Side-chain substitutions in a minibinder against a Variovorax DUF3077 protein

The target was a DUF3077 domain-containing protein from Variovorax, and the sequence used may represent just one domain of it.

Target sequence: MAERTIARPSKPNASTASACASKPSASDLLENKQTQLTSLLTCCHGEDGLLAHCSSFDLLSNVLWLAADLSREAGELYQEVAAAAR

The starting design was a helical minibinder of 94 residues: SSRLIRRLRQLLSDAENLDRVADMIDRDAAEDPELAKLLQILMYAAIDDKDEAIEAIEEFDNPKFDDDVEELKEAVENGDFDEGIEIALEMLSN

Predicted complex (target, then binder):
């Protein structure tokens, strides 16, 4: 803990360097992807869900495609978070 | 049901999820254009977009559902979007 007190410093918010300050971090993006995946699956599953109203294989396949994309994006963001912690 | 409507509205209240769902619907349009159109109607009703919902309703073309389409259009024109979602969900079930 004590070694981290010197990390706070220097500066600067030069306007050329600070353009990234308006972007969410990889950790924020990861949390957003997990929330987005949860919302998708919560809407779709169960006897009251969207897939119970439509027995289309195409809809099921596309929902699974969206879930797979979100999961893959979350995995990529996790690698960024892990790399930054190294 | 009111639970599903609430969950659809919550899903689509996130701008990235809305874009993702719209892209999914566009991918379906070549393979199953009737399903894609119903999903599009459902999406626009769930975000209270009257103009886009009406446009999609007017493009829907299946005489089996002519009475349902008339009810759906009237509900959306009156701003009764939850009723519109219910009708679209029932059409999906058939």
């Amino acid at each position: 803990m004590a070694e981290r007190t010197i990390a706070r410093p220097s500066k600067p918010n030069a306007s050329t360097a600070s353009a990234c300050a308006s972007k969410p971090s990889a950790s924020d993006l990861l949390e957003n992807k997990q929330t987005q995946l949860t919302s998708l699956l919560t809407c779709c599953h169960g006897e009251d869900g969207l897939l119970a109203h439509c027995s289309s294989f195409d809809l099921l396949s596309n929902v699974l495609w969206l879930a797979a994309d979100l999961s893959r994006e979350a995995g990529e963001l996790y690698q960024e978070v892990a790399a930054a912690a190294r | 049901s009111s639970r599903l409507i609430r969950r659809l509205r919550q899903l689509l209240s996130d701008a990235e999820n809305l874009d993702r769902v719209a892209d999914m619907i566009d991918r379906d349009a070549a393979e199953d254009p009737e399903l894609a159109k119903l999903l599009q109607i459902l999406m626009y009703a769930a975000i209270d977009d009257k103009d886009e919902a009406i446009e999609a309703i007017e493009e829907f073309d299946n005489p089996k559902f002519d009475d349902d389409v008339e009810e759906l259009k009237e509900a959306v024109e009156n701003g009764d979007f939850d009723e519109g979602i219910e009708i679209a969900l029932e059409m999906l079930s058939n």

The site was largely helical. It included a polar patch around the target's Lys33 and Gln36, a stretch from Ser39 to Cys54, and a surface from Asp58 to Glu73 that mixed leucines with polar and acidic side chains. Every structure described here, and every gain, loss or tie in binding, was computed rather than measured. Each mutant was made from, and compared with, the best design so far, called the template.

1. M24I replaced the binder's Met24, in helix 2, which lay against the target's Asn62 and Leu66. Given this substitution, the binder was predicted to bind worse. Ile24 touched the same residues, so the contacts did not explain the loss, though a β-branched side chain may have fitted less comfortably than flexible methionine.

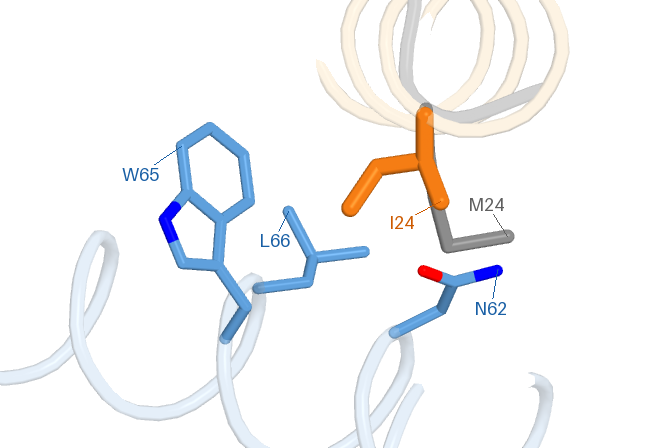
M24I, with the old side chain in gray, the new one in orange, and the target's Asn62, Trp65 and Leu66 in blue. These views use one predicted model apiece and draw its polar contacts as dashes; only those that persist from model to model count as bonds in the text.

2. R3F+E16D changed the binder's Arg3 in helix 1, salt-bridged to the target's Asp48, and Glu16 in helix 2, which formed a salt bridge with the target's Lys33 and a hydrogen bond with Gln36. Engineered into the template, the pair loosened predicted binding. Phe3 only grazed Asp48, while the shorter Asp16 kept the bridge to Lys33 but lost Gln36. Either loss could have mattered, and a new hydrogen bond from the binder's Arg7 to the backbone of the target's Thr42 did not compensate.

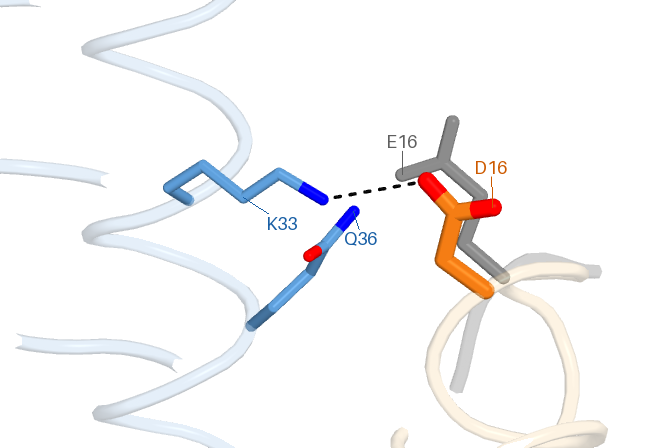
E16D beside the target's Lys33 and Gln36.

3. E16N+L35V altered the same glutamate along with the binder's Leu35, in helix 3, which lightly brushed the target's Cys54, Ser56 and Leu59. In this mutant, the modelled interaction was greatly weakened. Asn16 had no salt bridge and scarcely reached Gln36, and Val35 kept only a faint contact with Cys54. The binder's Asp14 and Asn17 also lost their hydrogen bonds to Gln36, suggesting that these polar contacts depended on one another.

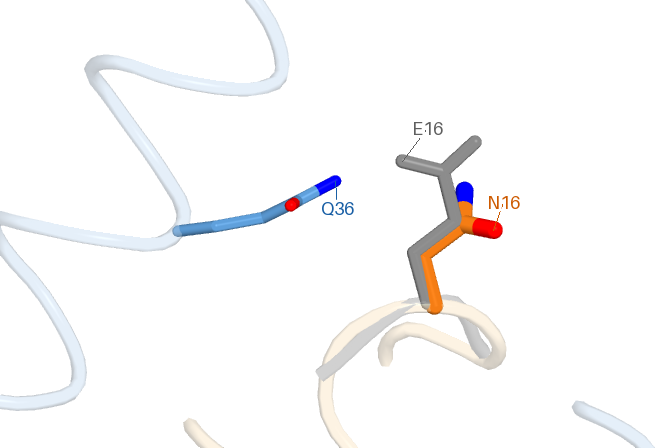
E16N beside the target's Gln36.

4. L89Y replaced the binder's Leu89, in helix 6, which rested on the target's His53. On this prediction, the substitution would make binding much weaker. Tyr89 touched the target's Leu50 and His53 and hydrogen-bonded to the backbone of Gly49, but the binder shifted, and its Leu4 and Ser93 lost packing and a hydrogen bond, respectively, with His53. The larger ring probably gained its local contacts at the expense of the overall fit.

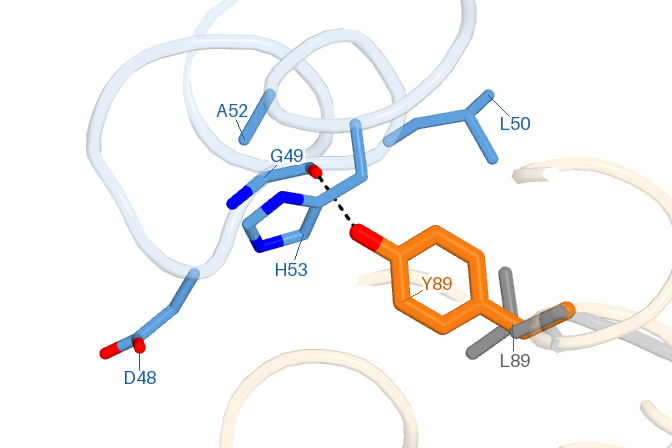
L89Y among the target's Gly49, Leu50 and His53.

5. L39M+S93N changed the binder's Leu39 in helix 3, just within reach of the target's Leu59, and Ser93 in helix 6, whose backbone and side chain both hydrogen-bonded to the backbone of the target's His53. In silico, affinity declined relative to the template. Met39 settled against Leu59, but Asn93 made neither hydrogen bond. Their loss seemed the likelier cause, although the substitutions were not tested separately.

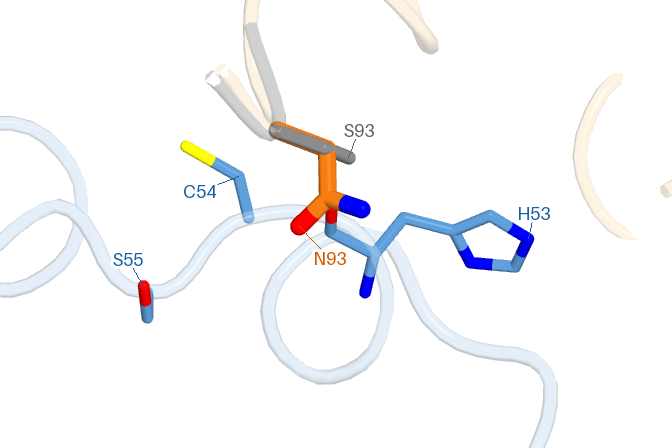
S93N beside the target's His53, Cys54 and Ser55.

6. D14T+N17M replaced the binder's Asp14, in the loop before helix 2, and Asn17, within that helix. Both lay against the target's Gln36 and hydrogen-bonded to it, Asn17 to its backbone. With these substitutions made, the template was predicted to be by far the better binder. The mutant could not be placed reliably on the target. Removing the hydrogen bonds may have been responsible, but this mutant alone could not show which substitution mattered.

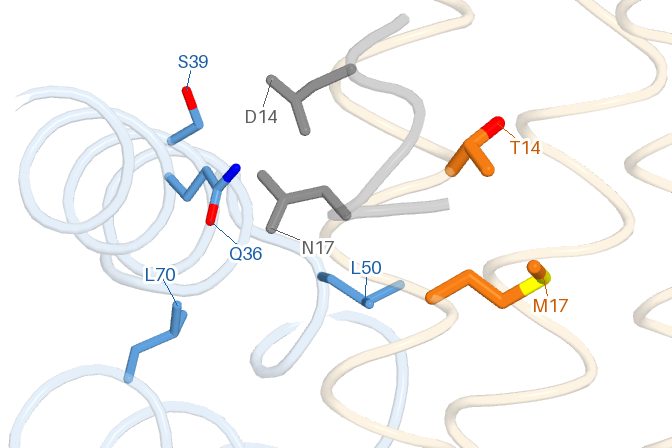
D14T+N17M overlaid on the template's pose, near the target's Gln36, Ser39, Leu50 and Leu70.

7. D14L changed only the loop aspartate that bonded to the target's Gln36. Given leucine there, the binder was expected to bind far worse. Again no dependable arrangement of the complex emerged. Leucine resembles aspartate in shape but its side chain cannot hydrogen-bond, which suggested that the carboxylate was needed to hold Gln36 or to shape the loop.

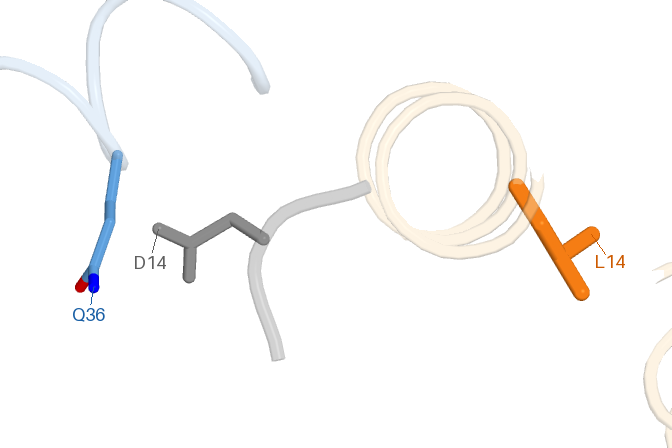
D14L overlaid on the template's pose, beside the target's Gln36.

8. E16L replaced the binder's Glu16, the partner of the target's Lys33 and Gln36. Built into the template, it sharply loosened computed binding. Leu16 leaned on Gln36 with neither salt bridge nor hydrogen bond, the binder moved, and its Asn17 lost the bond to the Gln36 backbone. Nonpolar contact was apparently a poor replacement for charge pairing here.

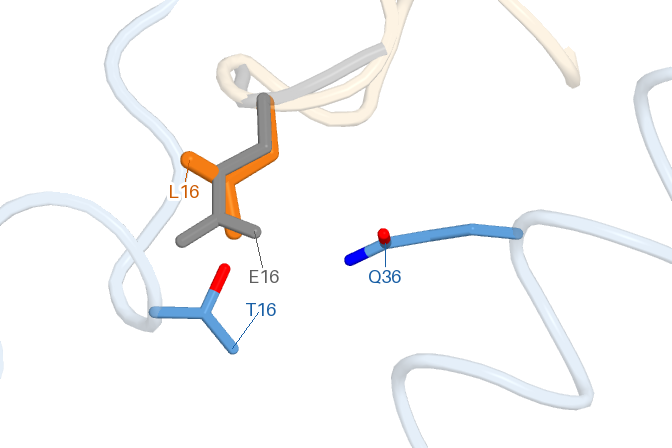
E16L with the target's Thr16 and Gln36.

9. D19L+D28F replaced two aspartates in the binder's helix 2. Asp19 had no consistent contact with the target, while Asp28 hydrogen-bonded to the target's Asn62. In this mutant, the predicted interaction was strengthened, and it became the template. Leu19 still made no lasting contact, but Phe28 lay against the target's Asp58 and Leu59, and the binder's Leu35 closed onto the target's Cys54. Covering Leu59 and removing a negative charge near Asp58 plausibly helped, although a contribution from Leu19, perhaps through helix stability, could not be excluded.

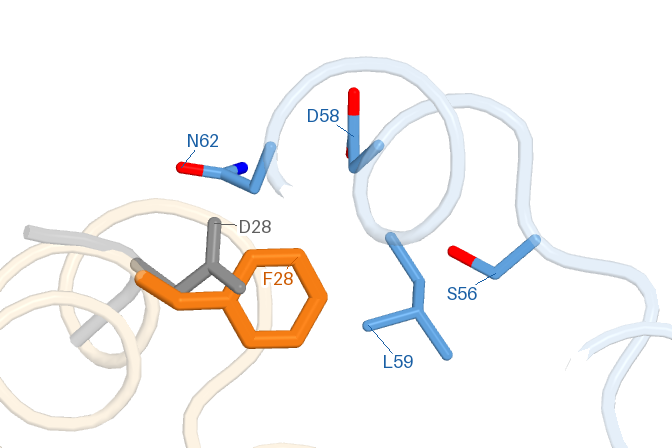
D28F among the target's Ser56, Asp58, Leu59 and Asn62.

10. L18R changed the binder's Leu18, a helix 2 residue with no persistent target contact. According to the prediction, this would make binding much weaker. Arg18 did not engage the target either, so the contacts offered no explanation. The leucine may have supported the binder's own fold, which a charged side chain could disturb.

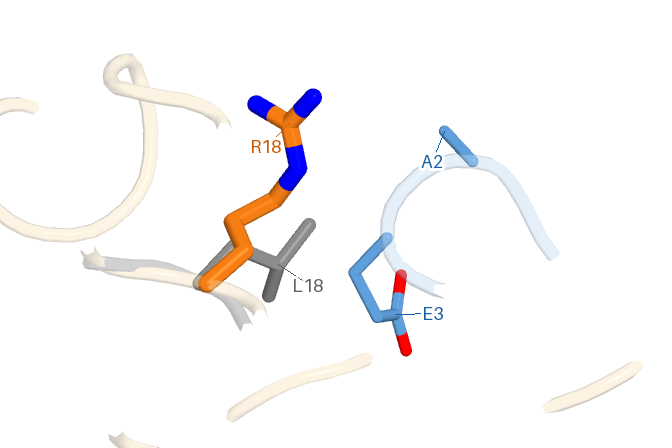
L18R with the target's Ala2 and Glu3.

11. E16L was now made in the template carrying Leu19 and Phe28, where Glu16 still paired with the target's Lys33 and Gln36. In silico, affinity fell far below that of the template. No trustworthy binding position was found. As in mutant 8, the glutamate's polar contacts appeared to help seat the binder.

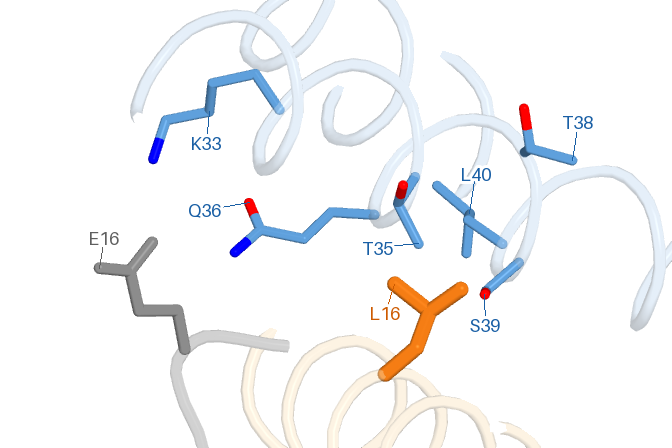
E16L overlaid on the template's pose, near the target's Lys33, Gln36 and Ser39.

12. D14E+F28Y lengthened the binder's loop residue that bonded to the target's Gln36, and added a hydroxyl to the ring lying on the target's Asp58 and Leu59. With both in place, the template was expected to remain much the better binder. The modelled complex was too uncertain to read contacts from. Glutamate may have been too long for the loop position, or the hydroxyl poorly accommodated, and the two effects could not be separated.

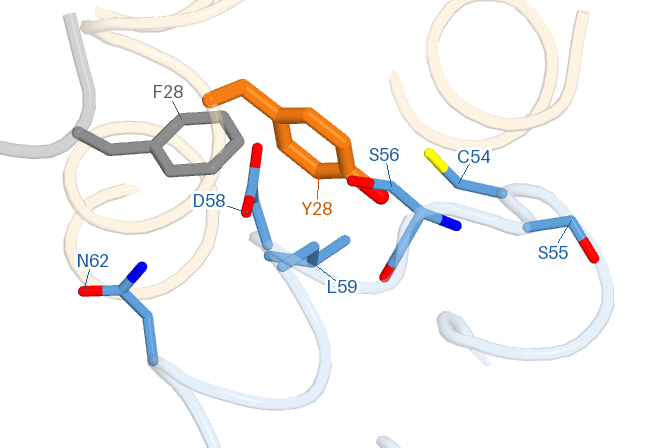
F28Y overlaid on the template's pose, near the target's Asp58, Leu59 and Asn62.

13. D14T+A56V changed the binder's Asp14, bonded to the target's Gln36, and Ala56 in helix 4, which had no regular target contact. Given this pair, the binder was predicted to bind far worse. Neither new residue held a contact with the target. The binder's Asn17 also lost its bond to the Gln36 backbone, and its Met24 left the target's Leu66. Together with mutant 7, this pointed to the loss of aspartate, though Val56 might also have affected the fold.

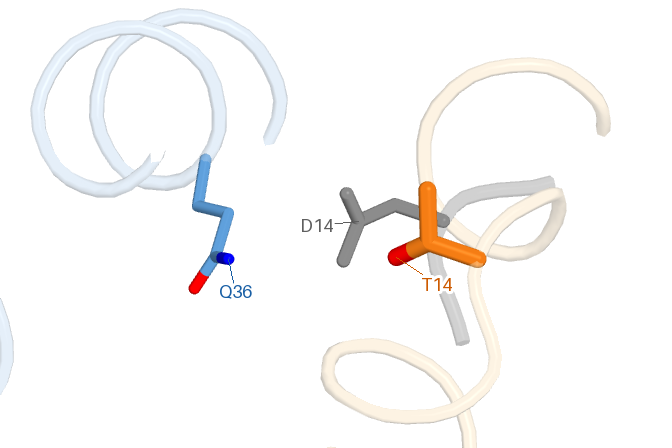
D14T beside the target's Gln36.

14. L35N replaced the binder's Leu35, in helix 3, which sat against the target's Cys54. Engineered into the template, it roughly preserved predicted binding and was not carried forward. Asn35 still touched Cys54, suggesting that this contact did not require a hydrophobic side chain.

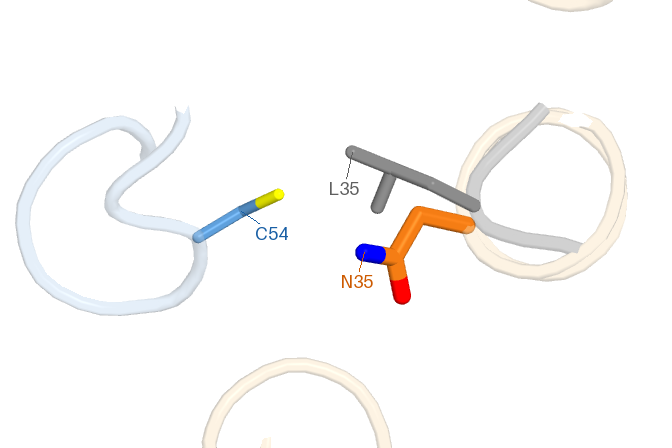
L35N beside the target's Cys54.

15. N17M changed only the binder's Asn17, which touched the target's Gln36 and hydrogen-bonded to its backbone. In this mutant, the modelled interaction was strengthened, and it became the template. Met17 gave up the hydrogen bond but stayed against Gln36 and reached the target's Leu70. The binder's Arg20 gained contact with the target's Leu66, while helix 1 rearranged some of its packing. The added hydrophobic contact probably outweighed the lost bond, and the result implicated D14T in the decline of mutant 6.

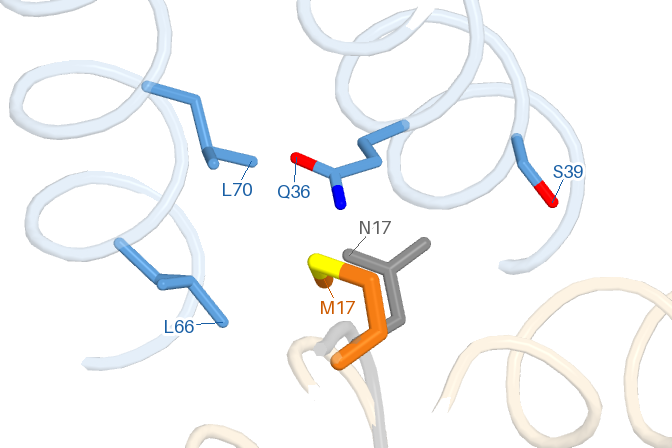
N17M among the target's Gln36, Ser39, Leu66 and Leu70.

16. L8V+L92F changed the binder's Leu8 in helix 1, which skimmed the target's Cys43, and Leu92 in helix 6, which rested on the target's Cys54. On this prediction, the pair would make binding weaker. Val8 still skimmed Cys43, and Phe92 reached the target's Leu50 as well as Cys54. The binder's Arg20 and Arg27 gained contacts with the target's Asp69 and Trp65, while the binder's Leu4 lost Cys43. These changes did not clearly explain the decline, which might have reflected poorer packing within the binder.

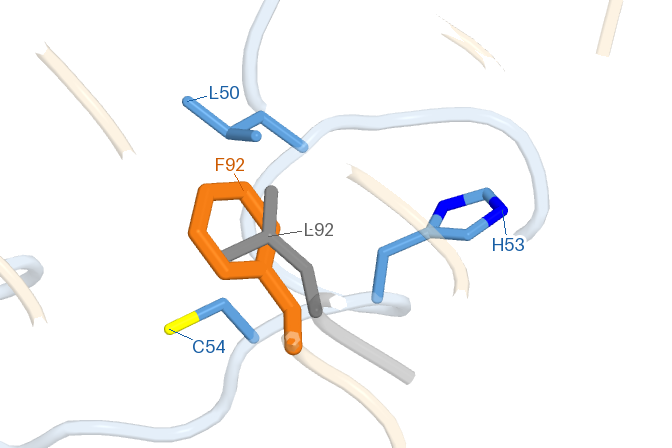
L92F among the target's Leu50, His53 and Cys54.

The best design overall was mutant 15, which carried N17M+D19L+D28F. It was predicted to bind far better than the starting design, and its interface was modelled with confidence.

Final sequence: SSRLIRRLRQLLSDAEMLLRVADMIDRFAAEDPELAKLLQILMYAAIDDKDEAIEAIEEFDNPKFDDDVEELKEAVENGDFDEGIEIALEMLSN

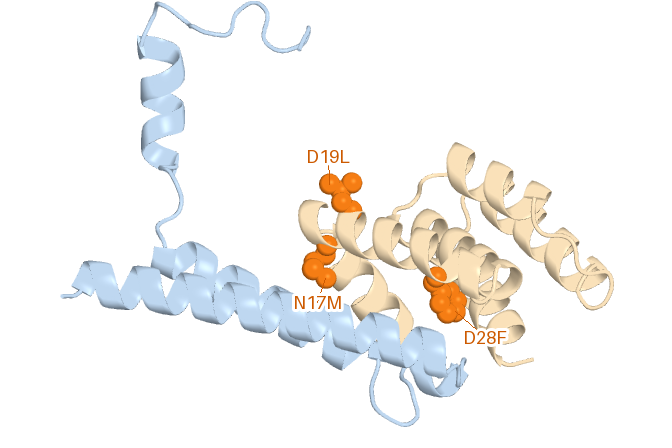
The final complex, with the target in pale blue, the binder in pale orange, and the side chains from N17M+D19L+D28F as orange spheres.

Taken together, the predictions favored a binder that met the target's Lys33 and Gln36 with acidic side chains, aspartate at position 14 and glutamate at 16. Further along helix 2 they favored hydrophobic ones: Met17 reaching the target's Leu70, unbranched Met24 on Asn62 and Val63, and aromatic Phe28, introduced together with Leu19, on Asp58 and Leu59. Between them, the binder's Arg20 supplied a positive charge for the target's Glu73. The binder's Leu4, Arg7 and Leu11 covered the target around Cys43, while Leu89, Leu92 and the small, hydrogen-bonding Ser93 held the target's His53 and Cys54. Binder position 35 accepted either leucine or asparagine.

The predictions disfavored replacing the binder's Asp14 or Glu16, or placing arginine at 18, isoleucine at 24 or tyrosine at 89. Phe3, Asn93 and Phe92 also warranted caution, although each appeared only in a double mutant. Extra contacts alone did not ensure better predicted binding, and added hydrophobic surface was favored only in designs that kept both acidic anchors.